Side-chain substitutions in a minibinder designed against ZapC

The target is the bacterial cell division protein ZapC: MKMAFRPTDSWRWYFDNEYDSLMLEISSEMLFRCNYASKILIPDVFDEFSFSVDDATAYYQFYNSCQSLVLTDSQKIELSINAIVAANFLKPQMPKSWYFSQQPMFFQPKVADVVSVNMQETGQKVCLLVVEAGENASLCIIAQPTFIAMNKTFYFSEAIKVMNDRLALVNSLAKTENSAVSENEQLALKAIS

The starting design is a 63-residue minibinder: MKKKEFSDETVETLGELVRDEYPDISDEELEKFKKAAKKLNEKAPPFGKRDIVELYEEFKKSQ

Co-folded model of the target and the binder:
């Protein structure tokens, strides 16, 4: 992880009226614009507030889970910041299970799991990151580049609540994952160095 | 008075973000971008993928 993207006590959330977006200020010169429309954010985001110790803990947890994904380091950082926002600052979301096929085996998702769903019509596999794990449904964010399916655009980091019986575990953490994902992760890391 | 230039650290970080989105960029083109980026206005542009792509494409139009 680049030094500029390691949390400090100067990191702060604020809402920017010009961008109509929740922002994360990491320095006086570096801003991150969160991906979520202001209308789906809880009212608390319209006040300026600190990037908490809990935010930093979640940030590293999500970033470590993202290491299994075929994304650039910049995209992993972006996904991890958006994951914090989706976990803590979104209004309640309705499940959207009609896009996805039921999986043959059930598991109980955990926060920061990397999971997949299969698009019902095409069978296309879509990677998601779990940001909030419920008993029957989980809030996830799209953990792959923006794509189009069923005449609908699905955006990178877009939040979607999915019934747990649609999810397949891809990688829980680097140390307990299935082998196929580890091979792709190693190749991506080798290319960066 | 308003700040007219970004720090070298910020410019290096913006360059790294551009290289992540444009892995085939030449070192010469990246240095041109960094030189231009140092003179951006007082408000830092955001650094998400969408925003970095916009920043770099705007730079390319100005060349």
């Amino acid at each position: 992880m680049k030094m500029a993207f390691r949390p400090t006590d100067s990191w702060r959330w604020y809402f920017d009226n010009e961008y109509d977006s929740l922002m994360l200020e990491i320095s006086s010169e570096m801003l991150f614009r969160c991906n979520y429309a202001s209308k789906i954010l809880i009212p608390d985001v319209f006040d300026e507030f600190s990037f908490s110790v809990d935010d930093a803990t979640a940030y590293y947890q999500f970033y470590n889970s993202c290491q299994s994904l075929v994304l650039t380091d910049s995209q992993k950082i972006e996904l991890s910041i958006n994951a914090i926002v989706a976990a803590n600052f979104l209004k309640p979301q309705m499940p959207k299970s009609w896009y996805f096929s039921q999986q043959p085996m059930f598991f109980q998702p955990k926060v920061a799991d990397v999971v997949s769903v299969n698009m019902q019509e095409t069978g296309q596999k879509v990677c998601l990151l779990v940001v909030e794990a419920g008993e029957n449904a989980s809030l996830c964010i799209i953990a792959q580049p923006t794509f189009i399916a069923m005449n609908k655009t699905f955006y990178f980091s877009e939040a979607i609540k999915v019934m747990n019986d649609r999810l397949a575990l891809v990688n829980s953490l680097a140390k307990t994952e299935n082998s196929a994902v580890s091979e792709n992760e190693q190749l991506a890391l080798k290319a960066i160095s | 008075m308003k700040k007219k230039e970004f720090s070298d650290e910020t410019v290096e970080t913006l360059g790294e973000l551009v290289r992540d989105e444009y892995p085939d960029i030449s070192d010469e083109e990246l240095e041109k971008f960094k030189k231009a980026a140092k003179k951006l206005n007082e408000k830092a542009p955001p650094f998400g993928k969408r925003d970095i792509v916009e920043l770099y494409e705007e730079f390319k139009k100005s060349q």

The site centres on a ZapC strand running from Met30 to Arg33. The binder's short strand pairs with it, placing Pro46 and Phe47 against largely hydrophobic surface. The binder's first helix and the loop before it reach target Glu29, Phe5, Lys2 and Ser74, while its third helix meets target Arg33 and Glu78. All structures and binding outcomes described here are predicted, not measured.

1. The variant combining T13L, F47Y and R50W ranks far lower than the starting design. Originally, binder Thr13 rests on target Phe5, binder Phe47 sits among target Phe5, Ile26, Met30, Leu31 and Phe32, and binder Arg50 lies near the like-charged target Arg33. The variant cannot be placed reliably. A tyrosine hydroxyl may suit the nonpolar pocket poorly, but no substitution is isolated.

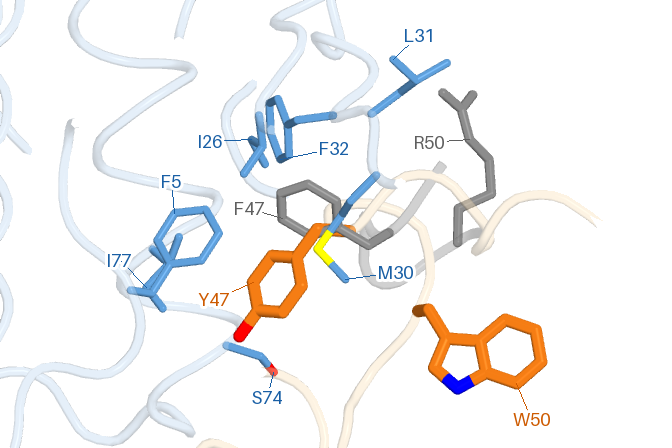
F47Y and R50W near target Phe5, Met30, Phe32 and Ser74, with old side chains gray, new ones orange and target residues blue. These views use one predicted model apiece and draw its polar contacts as dashes; the discussion ignores those that don't recur across predictions.

2. With E42K, computed binding goes down. Neither side chain at this binder loop position keeps contact with ZapC. Elsewhere, binder Leu17 leaves target Phe5 and, along with binder Glu16, meets target Met3. The charge reversal may act indirectly, but the contacts give no clear explanation.

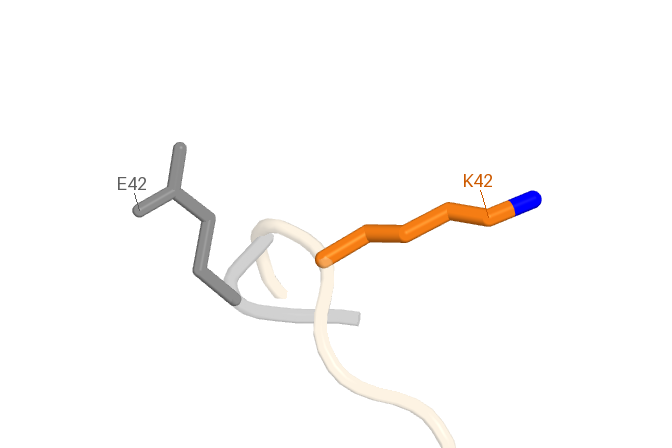
E42K, with no target residue near enough to be drawn.

3. Together, E16A, P45E and P46L are predicted to be severely damaging. Beforehand, binder Glu16 lies against target Lys2, binder Pro45 grazes target Leu31, and binder Pro46 contacts target Tyr19, Met23 and Arg33. No dependable complex emerges afterwards. Removing both prolines may loosen the strand, although the altered charges could also matter.

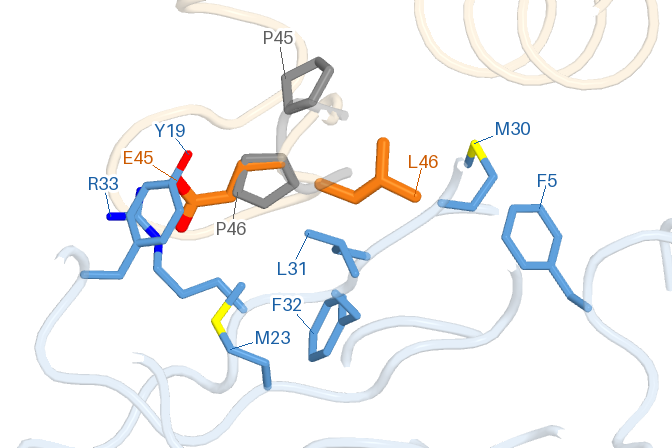
P46L and P45E laid onto the earlier design's pose, near target Tyr19, Met23, Leu31 and Arg33.

4. The variant with E21D, A44S and K49Q ranks higher and becomes the best design so far. In the binder loop, Ala44 simply touches target Glu29, whereas Ser44 also hydrogen-bonds to its backbone and reaches target Leu31. Binder residue 21 stays peripheral, Gln49 preserves a backbone hydrogen bond to target Glu78, and binder Arg50 gains one to the backbone of target Cys34. Any of the substitutions could be responsible, and all are carried forward.

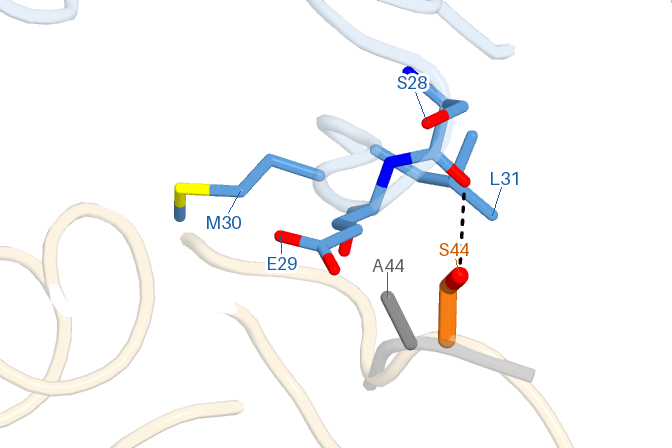
A44S beside target Ser28, Glu29, Met30 and Leu31.

5. Adding L17Q, P46I and E54K is predicted to strengthen binding, and all are kept. On the binder strand, Ile46 retains proline's contacts with target Tyr19 and Arg33 and extends to Met23, Leu31 and Phe32. Binder Pro45 now pairs with the backbone of target Leu31, although binder Phe47 loses some packing. Binder Gln17 gives up leucine's contacts with target Lys2 and Phe5, and position 54 stays off the interface. Better hydrophobic coverage by isoleucine is a plausible but unisolated cause.

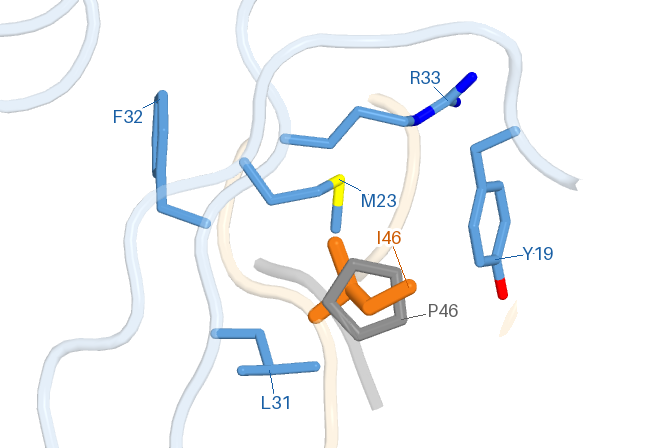
P46I among target Tyr19, Met23, Leu31, Phe32 and Arg33.

6. With E16Q, I46L and D51L, computed binding goes down sharply. The binder shifts, and none of the new side chains holds a steady contact. Lost are the contact of Glu16 with target Lys2, the fit of Ile46 around target Met23, and the salt bridge from Asp51 to target Arg33. Leucine cannot replace that charge pair and branches differently from isoleucine, so either change may contribute.

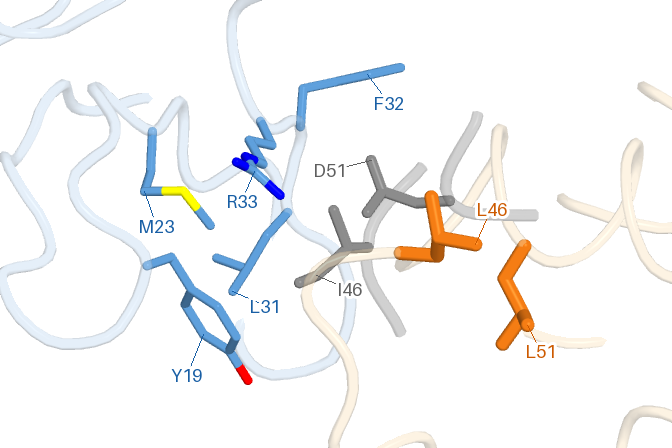
I46L and D51L with target Tyr19, Met23, Leu31 and Arg33.

7. On its own, P45V is predicted to be advantageous, and it joins the best design so far. Binder Pro45 pairs with the backbone of target Leu31, and Val45 pairs with that of Glu29 as well. Valine has the amide hydrogen that proline lacks, which probably extends the pairing between strands. Binder Phe47 also gains a backbone bond to target Arg33, while binder Ile46 loses touch with that residue.

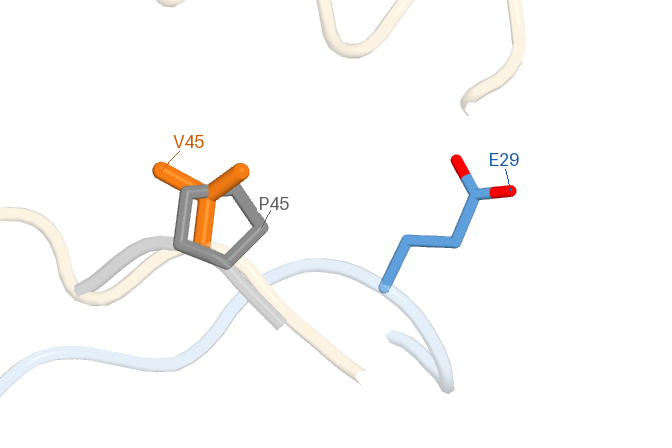
P45V beside target Glu29.

8. The combination of F6Y, E9K and I46E ranks far lower. In the best design so far, Phe6 leans on target Glu29, Glu9 skims target Ala4, and Ile46 covers target Tyr19, Met23 and Leu31. The variant's placement is uncertain. Burying a carboxylate on that hydrophobic patch is a likely penalty, though the other substitutions may add to it.

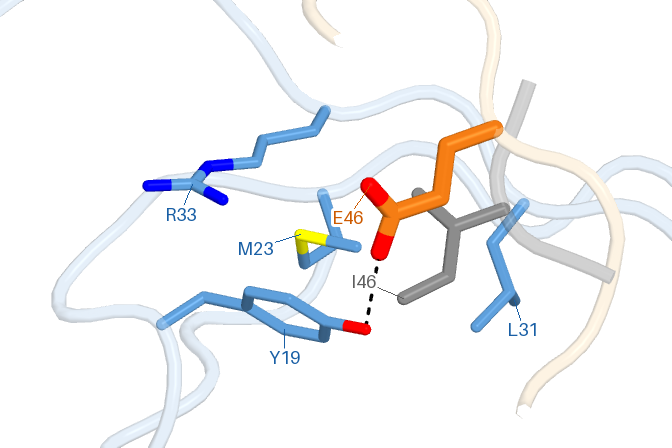
I46E with target Tyr19, Met23, Leu31 and Arg33.

9. Introducing T10I, S44Y and Q49N is predicted to weaken binding. In the binder's first helix, Ile10 still contacts target Glu29 and Met30 but lacks threonine's hydrogen bond to Glu29. Binder Tyr44 adds contact with target Ser28, binder Asn49 keeps the backbone bond to target Glu78, and binder Thr13 parts from target Met30. The missing hydroxyl at position 10 may outweigh the added packing.

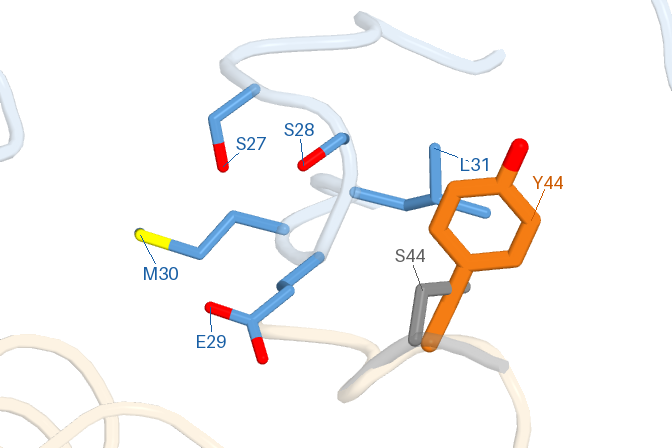
S44Y alongside target residues Ser27 to Leu31.

10. For E16D, F47R and R50A, computed binding goes down by a large margin. Binder Arg47 maintains the strand pairing but loses phenylalanine's contacts with target Phe5 and Met30. Binder Ala50 cannot reach target Arg33, Cys34 or Asn35 as arginine does. The binder shifts, and its residues 16 and 20 disengage from target Lys2. Backbone pairing thus appears insufficient without the surrounding side-chain contacts.

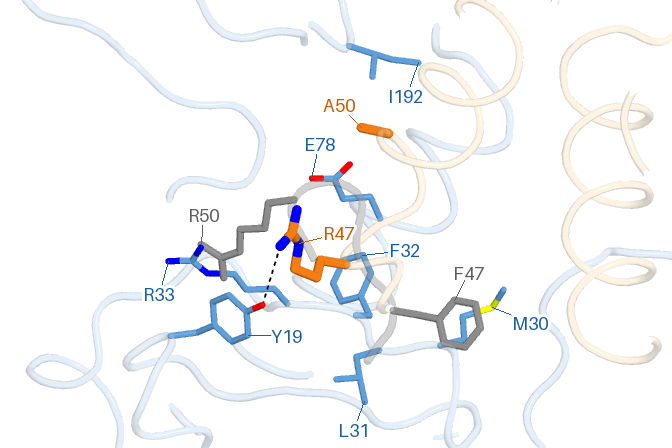
F47R and R50A with target Met30, Leu31, Phe32, Arg33 and Glu78.

11. The substitutions S7H, F47Y and G48H are predicted to be highly damaging. They replace the binder serine bonded to target Glu29, the phenylalanine lying on target Phe5 and Met30, and a loop glycine at the fringe of target Phe32 and Glu78. Each adds bulk, so crowding is possible, but there is no trustworthy structure to show it.

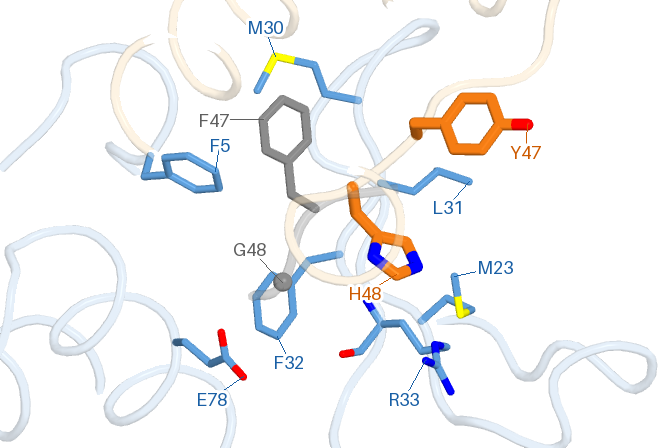
F47Y and G48H laid onto the earlier design's pose, near target Phe5, Met30, Phe32 and Glu78.

12. A variant carrying S7Y, D20Y and V45A ranks much lower. Before the change, binder Asp20 forms a salt bridge with target Lys2 and hydrogen-bonds to target Ser74, while binder Ser7 holds target Glu29. The new arrangement is unresolved. Alanine could in principle keep the backbone bonds of Val45, so the bulky tyrosines seem likelier causes.

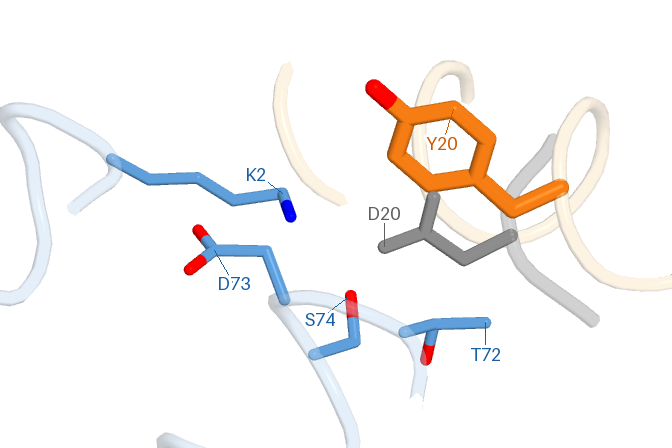
D20Y laid onto the earlier design's pose, near target Lys2, Thr72, Asp73 and Ser74.

13. Combining E9I, T10I and E16G is predicted to weaken binding greatly. These first-helix positions of the binder previously meet target Ala4 (faintly), Glu29 with Met30, and Lys2, respectively. The variant yields no credible binding mode. Isoleucine again removes the hydroxyl of Thr10, and glycine may destabilize the helix.

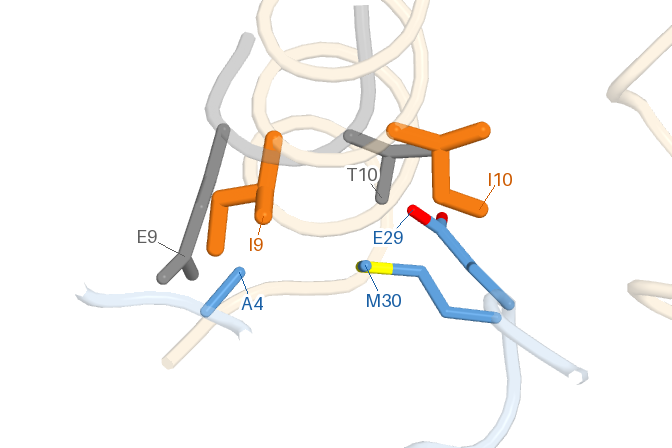
T10I and E9I laid onto the earlier design's pose, near target Ala4, Glu29 and Met30.

14. With S7K alone, computed binding goes down steeply. Binder Ser7, just ahead of the first helix, hydrogen-bonds to target Glu29 through both backbone and side chain. Lysine gives no reliable complex, despite a charge complementary to glutamate. This suggests that the short hydroxyl's geometry matters, consistent with the histidine and tyrosine variants here.

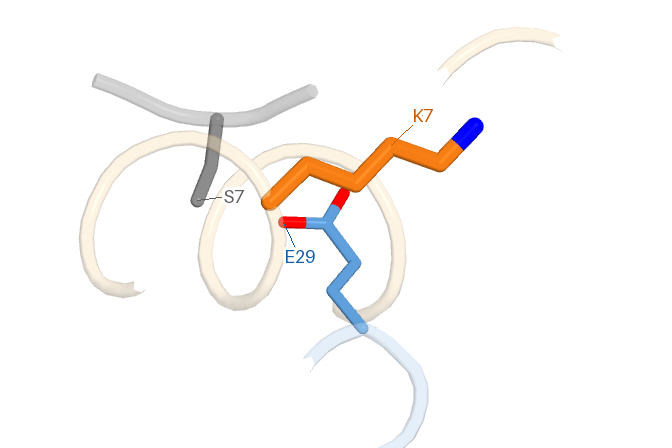
S7K laid onto the earlier design's pose, beside target Glu29.

15. The reversion S44A is predicted to be tolerated, ranking about the same, and Ser44 is retained. Both binder side chains lie against target Glu29 and Leu31, although with alanine the backbone bond from binder Phe47 to target Arg33 is lost. The serine hydroxyl seems dispensable in this background, which cautions against crediting it for variant 4.

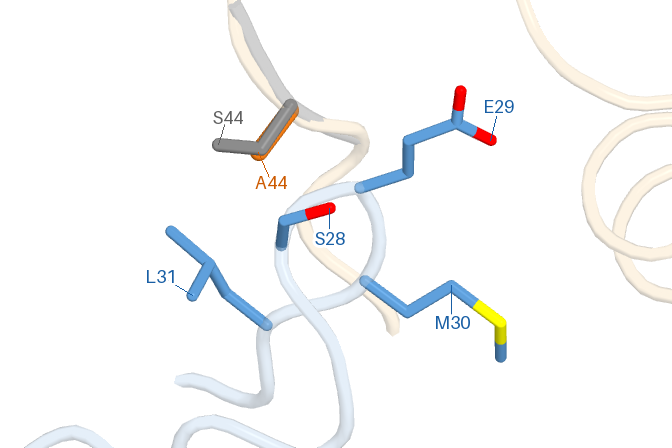
S44A beside target Ser28, Glu29, Met30 and Leu31.

The best design overall comes from variant 7, carries L17Q, E21D, A44S, P45V, P46I, K49Q and E54K, and ranks far higher than the start: MKKKEFSDETVETLGEQVRDDYPDISDEELEKFKKAAKKLNEKSVIFGQRDIVKLYEEFKKSQ

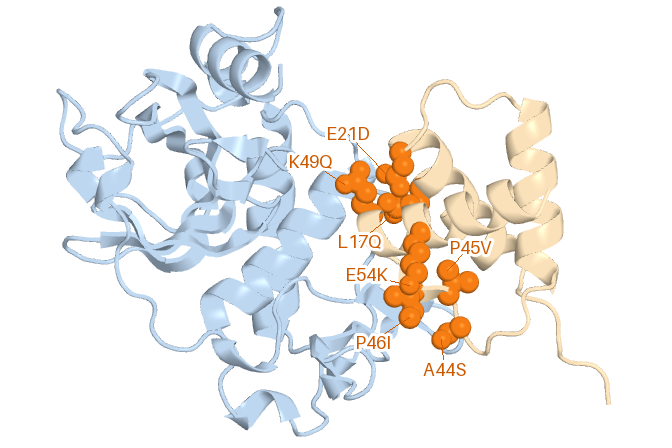
The final complex, with ZapC pale blue, the binder pale orange and side chains that differ from the start as orange spheres.

The predictions favor a binder strand that pairs with the ZapC backbone from Glu29 to Arg33 and presents hydrophobic side chains. Binder position 45 benefits from a free backbone amide, as in valine, the only gain traced to a single substitution. Isoleucine at 46 covers target Tyr19, Met23 and Leu31, and phenylalanine at 47 covers target Phe5 and Met30.

Around this strand, the favored designs keep their polar anchors: small hydroxyl side chains at binder positions 7 and 10 for target Glu29, aspartate at 20 for target Lys2 and Ser74, arginine at 50 for the backbone of target Cys34, and aspartate at 51 for target Arg33. Position 44 accepts serine or alanine. The predictions disfavor a large residue at 7 and lysine at 42. On the less direct evidence of combined substitutions, they also discourage charge at 46 or 47, leucine at 46, tyrosine at 47 and removal of the other polar anchors.